# Edits to a minibinder against a bacterial TIR domain-containing protein

The target was a TIR domain-containing protein from bacteria.

Target sequence: MMCVGENNLKVFISHYQDDSDIAGQVQHFLKAYHVDAYLDVLDKTLTGDGEALTAHLKAEMNKCTDLLVVVSIGTYQSSWVPFEIGMAAHKDLPTVTYLAQNVRLPEYLDFWPRIRYLEQLRFYVEERRSHERKMKMANESRCYSGVFRMDSVPTTEDFYSDLKRRLIMGR

Starting binder sequence: MSIKIYDLLYKIIALNPAYEDLAKGFYKFAKFLKKAGKSDEYLEKLAKKMYEITKEQAEKKKKQ

Folding the sequences together gives this model.
């Protein structure tokens, strides 16, 4: 019964078909840490119709709490990654990238945390759960009814800062 | 946020109302990049790429 809130993480893993091996490893790692993960192949035949892709992303991201984008040479050339990032940003989904190869991130992904090794996924899970706990505590504390307190409510940007710091520190 | 970015986002929505959520998401995305130090010129170039992608998809639909 306790800590039930931390069991509801579900990561939408977006990847190119060529990266399915590493995407599967990411999924396996997350599941070993009790984080559910949905694999979505970015280059599916849905890519021929922008309306269908938009509807698909809305439906599947509504079932998830996070977006993880696997970045590779194929992803670098993809025109659909900005759409996924845009949809995730609209839904306030925490977003991270995973570098499947020794490639440089496209510049538009610089804002989001970058994970380079499977072991670093532990930092992601730990910080994400810490963020969820802070959100739950803020809601339960109930700042005054009818008063919004921006300073006391953790934001997705707070999570990004915390995770980036750990990724740099290596612990 | 520059007037050019707003103009491009409205053009995306004008192509197809189904893109409204994407346009809103891109606006928030651009605000994050601006806070991270990206220039207005960079953001305008990115918004133009988003518009070109959505326009291309709208044109594919007409061709059916």
């Amino acid at each position: 019964m306790m800590c039930v809130g931390e069991n509801n993480l579900k990561v939408f893993i977006s990847h190119y078909q060529d990266d399915s091996d590493i995407a599967g490893q990411v999924q396996h790692f997350l599941k070993a840490y009790h984080v559910d993960a949905y694999l979505d192949v970015l280059d599916k035949t849905l890519t021929g119709d922008g309306e269908a892709l938009t509807a698909h992303l809305k439906a599947e991201m509504n079932k998830c709490t996070d977006l993880l984008v696997v970045v590779s040479i194929g992803t670098y050339q993809s025109s659909w990654v900005p759409f996924e990032i845009g949809m995730a940003a609209h839904k306030d989904l925490p977003t991270v990238t995973y570098l499947a190869q020794n490639v440089r991130l496209p510049e538009y992904l610089d804002f989001w945390p970058r994970i380079r090794y499977l072991e670093q996924l532990r930092f992601y899970v730990e910080e994400r759960r810490s963020h969820e706990r802070k959100m739950k505590m803020a809601n339960e504390s109930r700042c005054y009814s009818g008063v919004f307190r921006m300073d006391s409510v953790p934001t997705t940007e707070d999570f990004y800062s915390d995770l980036k710091r750990r990724l740099i520190m290596g612990r | 946020m520059s007037i050019k970015i707003y103009d491009l986002l409205y053009k995306i929505i004008a192509l197809n109302p189904a893109y409204e959520d994407l346009a809103k998401g891109f606006y928030k995305f651009a605000k994050f990049l601006k806070k991270a130090g990206k220039s207005d010129e960079y953001l305008e170039k990115l918004a133009k790429k988003m518009y070109e992608i959505t326009k291309e998809q709208a044109e594919k639909k007409k061709k059916q």

All structures and outcomes below were predicted by computer, and none was measured in a laboratory.

Mutant 1. Met50→Gln, in the binder's third helix, left predicted binding essentially unchanged. The starting design could not be placed reliably on the target, and exchanging a hydrophobic side chain for a polar one of similar length did not alter that. The starting sequence remained the working design.

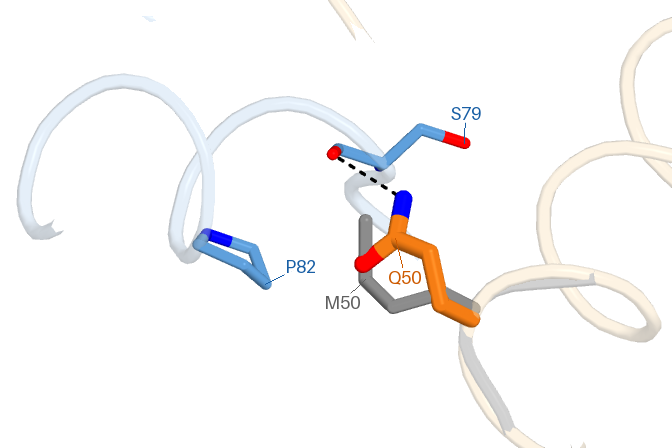
Met50→Gln near target Ser79 and Pro82, with the old binder laid onto the new pose, the old side chain in gray, the new one in orange and target residues in blue. Only one of the repeated predictions is pictured each time, with dashes for its possible hydrogen bonds; the description keeps to bonds found in a majority of the models.

Mutant 2. With Ala18→Arg, in the second helix, predicted affinity was lower. Neither version had a dependable binding mode, so no contact could explain the cost of the long, positive side chain. Ala18 was retained.

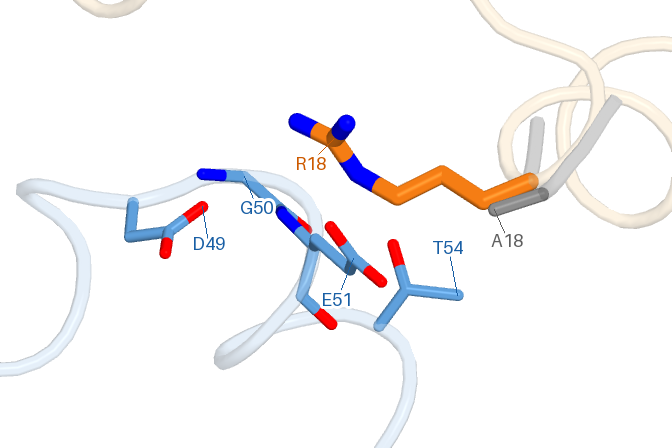
Ala18→Arg, with target Asp49, Gly50, Glu51 and Thr54.

Mutant 3. Tyr19→Ala in the second helix and Leu46→Asn in the third reduced predicted binding and were discarded. Both edits removed hydrophobic surface, but the binder's placement remained uncertain and neither could be singled out.

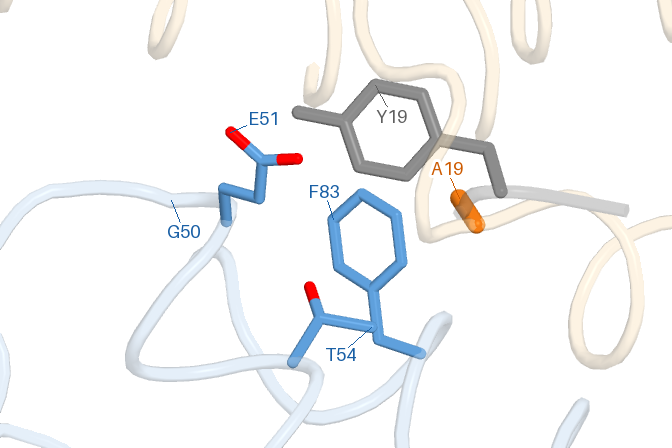
Tyr19→Ala, with target Gly50, Glu51, Thr54 and Phe83.

Mutant 4. Asp21→Glu and Lys28→Gly in the second helix, with Tyr42→Phe in the third, made no appreciable difference to predicted affinity. The binder still lacked a well-defined position on the target, and the working design stayed as it was.

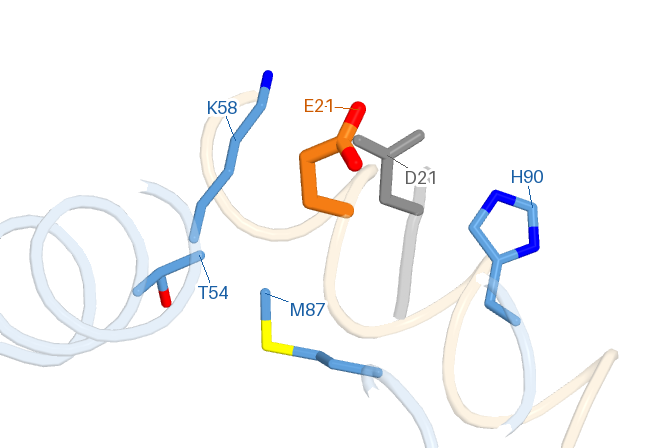
Asp21→Glu, with target Thr54, Lys58, Met87 and His90.

Mutant 5. Pairing Tyr42→Phe with Ile53→Phe, both in the third helix, improved predicted binding. A credible complex now appeared, with Phe42 against target Glu107 and Tyr108, and Phe53 against target Ser79 and Trp80. The rings plausibly anchored the helix at two aromatic patches. Phe42 had not sufficed in mutant 4, but it had different companions there, so the credit could not be divided. This became the working design.

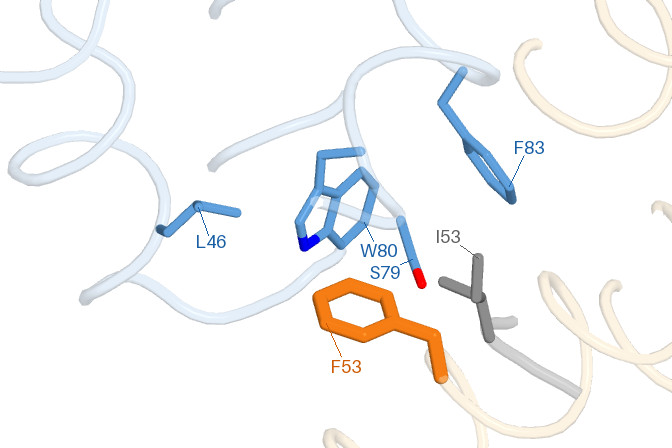
Ile53→Phe, with target Leu46, Ser79, Trp80 and Phe83.

Mutant 6. Phe32→Ile in the second helix, with Met50→Arg and Thr54→Val in the third, gave higher predicted affinity. Ile32 kept its predecessor's contacts with target Phe111 and Trp112 but not Ala89. Like methionine, Arg50 lay against target Pro82 and Phe83, and it also hydrogen-bonded to target Ser79, including its backbone. Arginine's aliphatic stem and polar tip seemed suited to this boundary between nonpolar and polar surface. Val54 met target Phe83 as threonine had, and binder Phe26 gained contacts with target Pro82 and Phe83. The three edits were carried forward together, their separate contributions unknown.

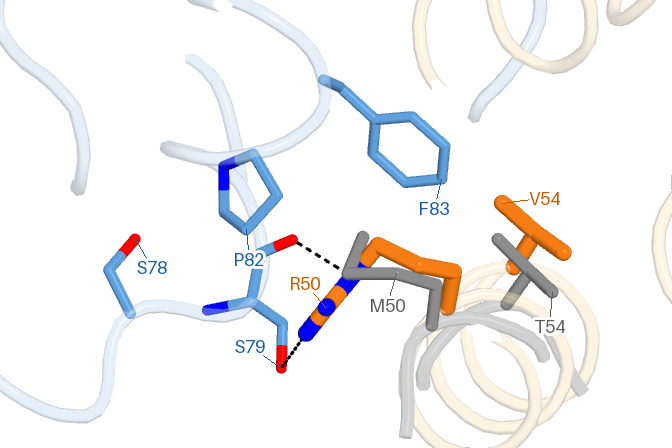
Met50→Arg and Thr54→Val, with target Ser78, Ser79, Pro82 and Phe83.

Mutant 7. Predicted affinity was lower with Tyr19→Leu in the second helix and Leu46→Val in the third. Leu19 kept the contact with target Gly50 and added Glu51, whereas the shorter Val46 no longer reached target Tyr108. Binder Gln57 picked up target Asp49, but binder Phe42, Val54 and Lys61 lost contacts with target Glu107, Phe83 and Asp49, respectively. Looser packing along the third helix may have been responsible, and neither edit was kept.

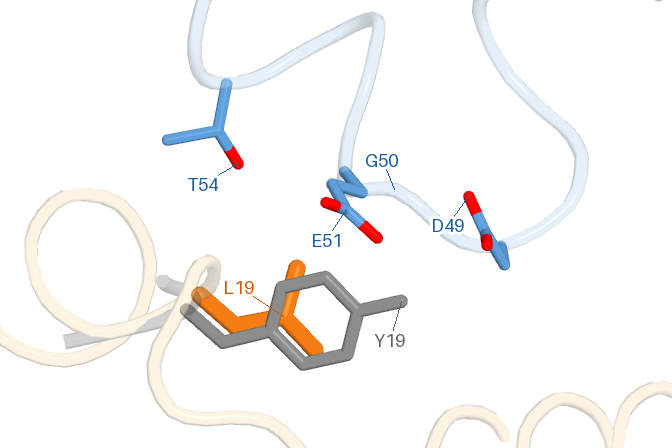
Tyr19→Leu, with target Asp49, Gly50, Glu51 and Thr54.

Mutant 8. Phe53→Asn, in the third helix, greatly reduced predicted binding. The ring had rested on target Leu46, Ser79 and Trp80, and without it the binder had no reliable placement. A small amide probably could not cover this largely hydrophobic patch. Phe53 stayed.

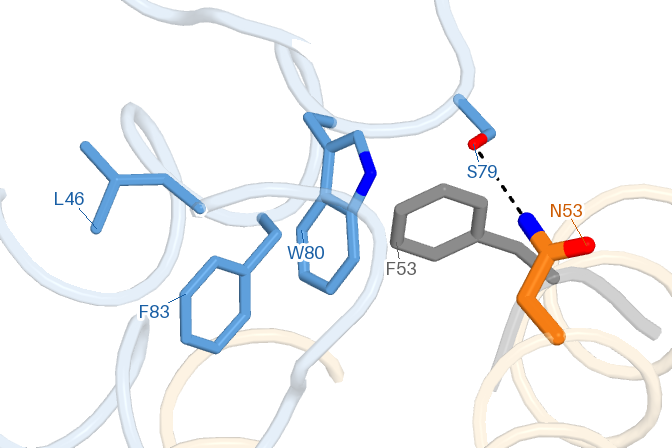
Phe53→Asn, with target Leu46, Ser79, Trp80 and Phe83.

Mutant 9. Leu22→Phe in the second helix and Lys61→Gln near the end of the third led to much lower predicted affinity. Leu22 had nestled against target Thr54, Trp80 and Phe83, while Lys61 had formed a salt bridge with target Asp49. The mutant had no well-defined complex, possibly through crowding at the first site, loss of charge at the second, or both. It was set aside.

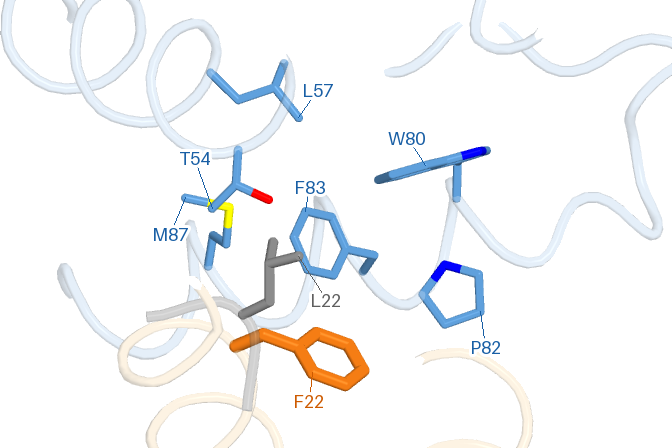
Leu22→Phe, with target Thr54, Leu57, Trp80, Pro82, Phe83 and Met87.

Mutant 10. The single edit Phe29→Leu, in the second helix, greatly improved predicted binding. Phenylalanine had touched target Pro82, Ile85, Tyr108 and Trp112, whereas leucine touched only Pro82 and Trp112. Binder Phe26 also lost target Pro82, and binder Arg50 lost a hydrogen bond to target Ser79. These losses did not explain the gain, although the ring may have been too bulky for the surfaces to settle together. Leu29 entered the working design.

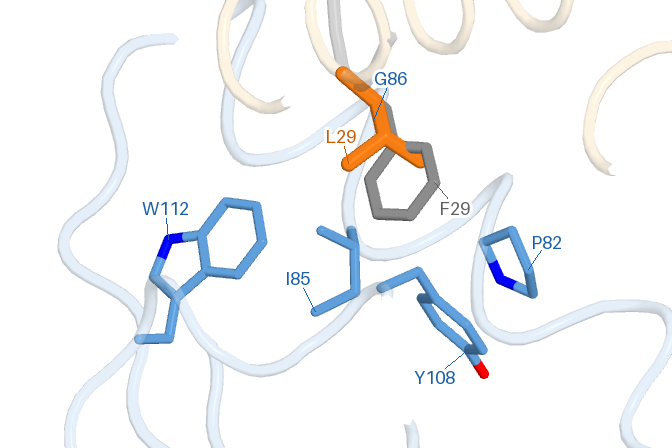
Phe29→Leu, with target Pro82, Ile85, Gly86, Tyr108 and Trp112.

Mutant 11. Ile32→Asp in the second helix, with Phe42→Tyr and Phe53→Ile in the third, sharply reduced predicted binding. The complex became uncertain, leaving no dependable counterpart to the earlier packing on target Phe111 and Trp112, Glu107 and Tyr108, or Ser79 and Trp80. The edits put a charge at an aromatic patch and reversed both changes from mutant 5, and any of them could have contributed. None was adopted.

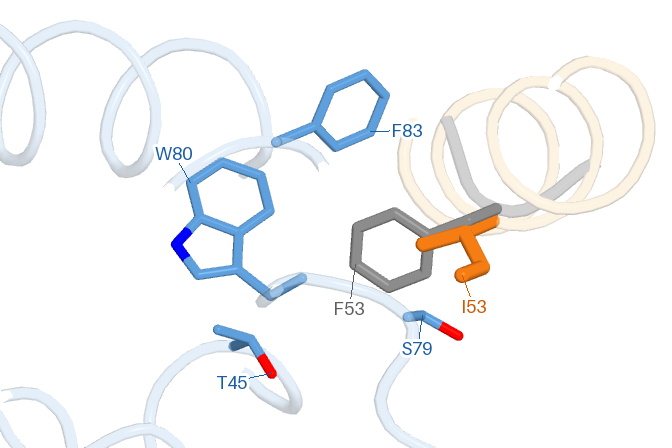
Phe53→Ile, with the mutant laid onto the earlier design's pose, beside target Thr45, Ser79, Trp80 and Phe83.

Mutant 12. Predicted affinity was far lower with Gly25→His in the second helix and Phe42→Tyr and Phe53→Tyr in the third. Gly25 had only grazed target Gly86, Met87 and His90, where a histidine may have lacked room. The tyrosines added hydroxyls to rings that had lain against target Tyr108 and Trp80. With no trustworthy placement for the mutant, these effects could not be separated, and the working design was retained.

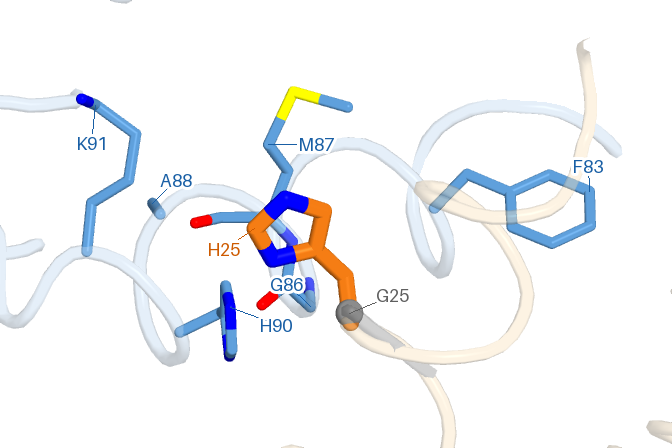
Gly25→His, with the mutant laid onto the earlier design's pose, beside target Phe83, Gly86, Met87, Ala88, His90 and Lys91.

Mutant 13. Ala18→Ser and Leu22→Ile in the second helix, with Gln57→Met in the third, greatly reduced predicted binding. Ser18 still met target Glu51, and Met57 packed against target Gly50 and Trp80, where glutamine had only brushed the Gly48–Gly50 stretch. Ile22, however, kept target Thr54 and Phe83 while losing Trp80. Binder Tyr19, Phe26 and Arg50 also lost target Gly50, Phe83 and Pro82, respectively. Isoleucine's branching near the backbone may have disturbed the fit, though that edit was not isolated. All three were dropped.

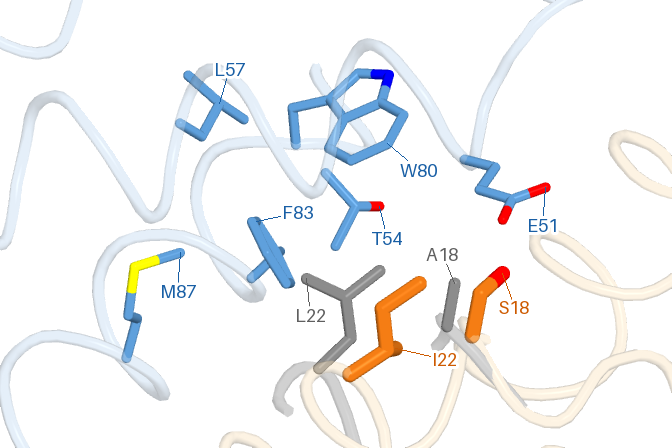
Leu22→Ile and Ala18→Ser, with target Glu51, Thr54, Leu57, Trp80, Phe83 and Met87.

Mutant 14. Leu22→Tyr alone gave much lower predicted affinity. Tyrosine retained target Phe83 but lost Thr54 and Trp80, and binder Phe26, a turn along the second helix, lost target Phe83. Together with mutants 9 and 13, this suggested a site that needed leucine's particular shape as well as its hydrophobicity. Leu22 was kept.

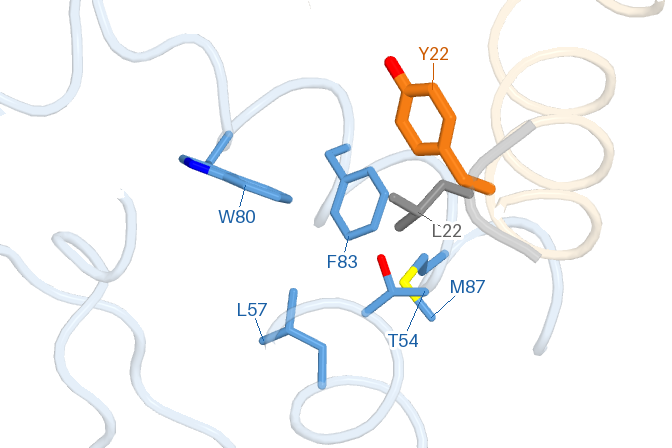
Leu22→Tyr, with target Thr54, Leu57, Trp80, Phe83 and Met87.

Mutant 15. After Lys28→Leu, in the second helix, predicted binding was greatly reduced. Lysine had lain across target Ala89 and His90, but leucine reached only His90, and binder Phe26 again lost target Phe83. A long, flexible chain with a charged tip may have suited this edge of the site better than a branched nonpolar one. The edit was rejected.

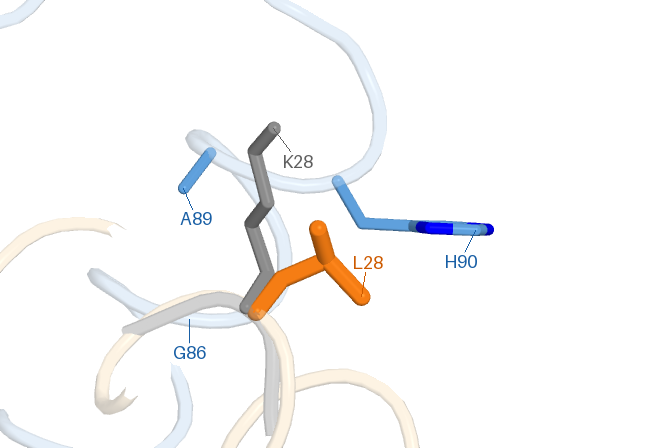
Lys28→Leu, with target Gly86, Ala89 and His90.

Mutant 16. Glu44→Asp, in the third helix, improved predicted binding and joined the working design. The edit shortened the side chain while preserving its charge. Neither residue touched the target consistently, so the contacts offered no explanation.

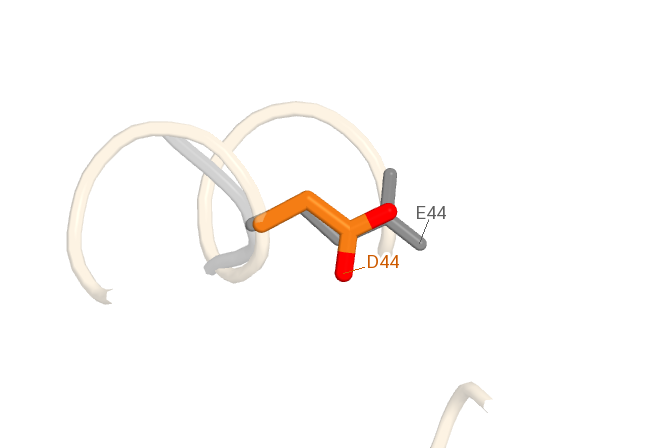
Glu44→Asp, with no target residue close enough to be drawn.

Mutant 17. Predicted affinity was higher with Asp7→Glu in the first helix and Ala58→Glu in the third. Neither position made lasting contact with the target before or after. Elsewhere, binder Arg50 gained a hydrogen bond to the backbone of target Ser78, while binder Phe53 lost target Leu53. The benefit was presumably indirect, perhaps through the binder's helices or overall charge. Both edits were carried forward.

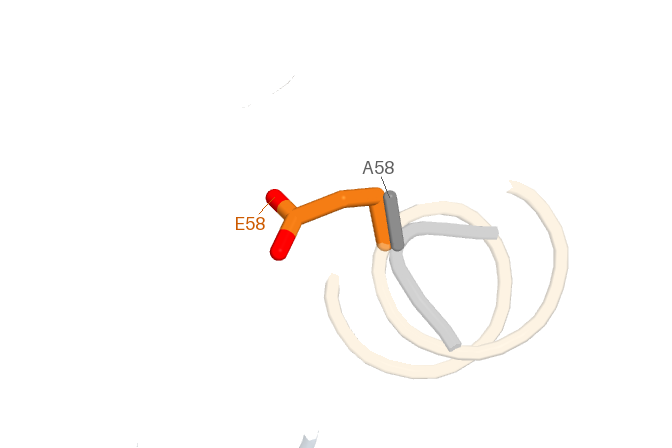
Ala58→Glu, with no target residue close enough to be drawn.

Mutant 18. Ala18→His, in the second helix, reduced predicted binding. Histidine preserved alanine's contact with target Glu51 and added a hydrogen bond to it, so the contacts did not account for the decline. As arginine and serine had also appeared in less favorable mutants, the position may have preferred a small, nonpolar, helix-forming residue. Ala18 remained.

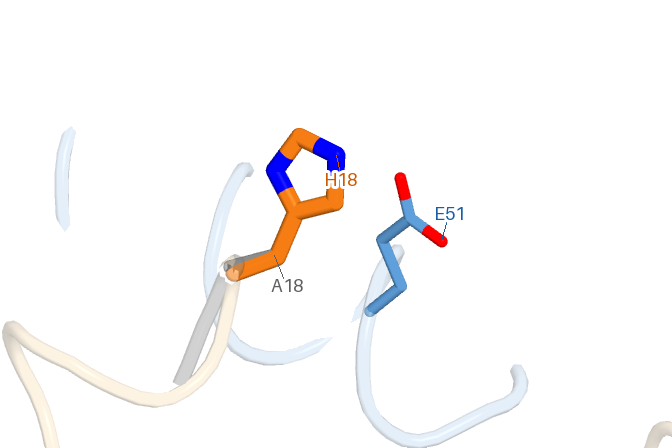
Ala18→His, with target Glu51.

Mutant 19. Asn16→Tyr, in the loop before the second helix, resulted in far lower predicted affinity. Asparagine had hydrogen-bonded to target Glu51, whereas tyrosine made no persistent contact. The backbone of binder Ala18 gained a hydrogen bond to target Thr54, and binder Phe53 reached target Phe83. However, binder Lys61 lost its salt bridge with target Glu51, binder Gln57 its packing on target Gly50, and binder Arg50 its bond to target Ser78. The small amide had probably helped organize the polar network around target Glu51, and it was retained.

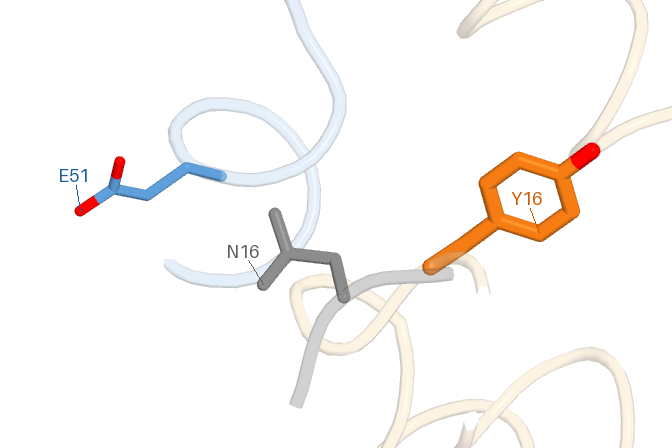
Asn16→Tyr, with target Glu51.

The best design overall was mutant 17, which had a confidently modelled interface and much higher predicted affinity than the starting design. It carried Asp7→Glu, Phe29→Leu, Phe32→Ile, Tyr42→Phe, Glu44→Asp, Met50→Arg, Ile53→Phe, Thr54→Val and Ala58→Glu.

Final binder sequence: MSIKIYELLYKIIALNPAYEDLAKGFYKLAKILKKAGKSDEFLDKLAKKRYEFVKEQEEKKKKQ

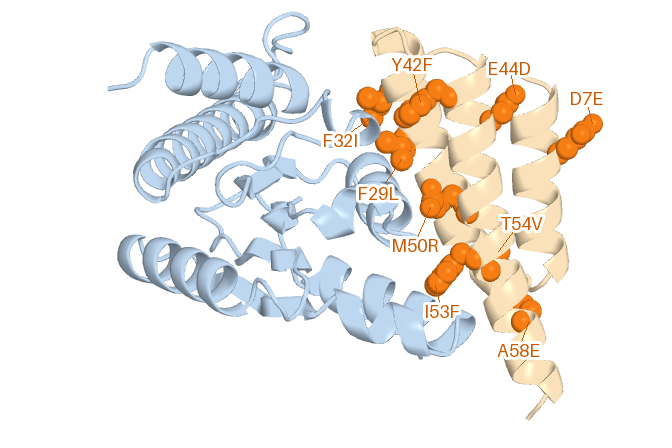
The whole final complex, with the target in pale blue, the binder in pale orange and side chains that differ from the start as orange spheres.

The predictions favored closely fitted hydrophobic side chains on the binder's second and third helices. Binder Leu22, Phe26, Phe53 and Val54 covered the patch around target Trp80 and Phe83. Binder Leu29 and Ile32 met target Trp112, while binder Leu33, Phe42 and Leu46 met target Tyr108. Single edits gave the clearest support to leucine at 22 and 29 and phenylalanine at 53.

Around this core, the modelled interface favored polar partners. Binder Arg50 bonded to the backbone of target Ser78 and Ser79, binder Asn16 and Lys61 engaged target Glu51, and binder Lys28 lay across target Ala89 and His90. Salt bridges also joined binder Asp21 to target Lys58, and binder Lys38 to target Glu107 and Asp110.

The predictions disfavored aromatic rings at binder positions 16, 22 and 29, a small polar residue at 53, leucine at 28 and large side chains at 18. Bulk at 25, a negative charge at 32 and shorter side chains at 46 were also suspect, although they were tried only alongside other edits.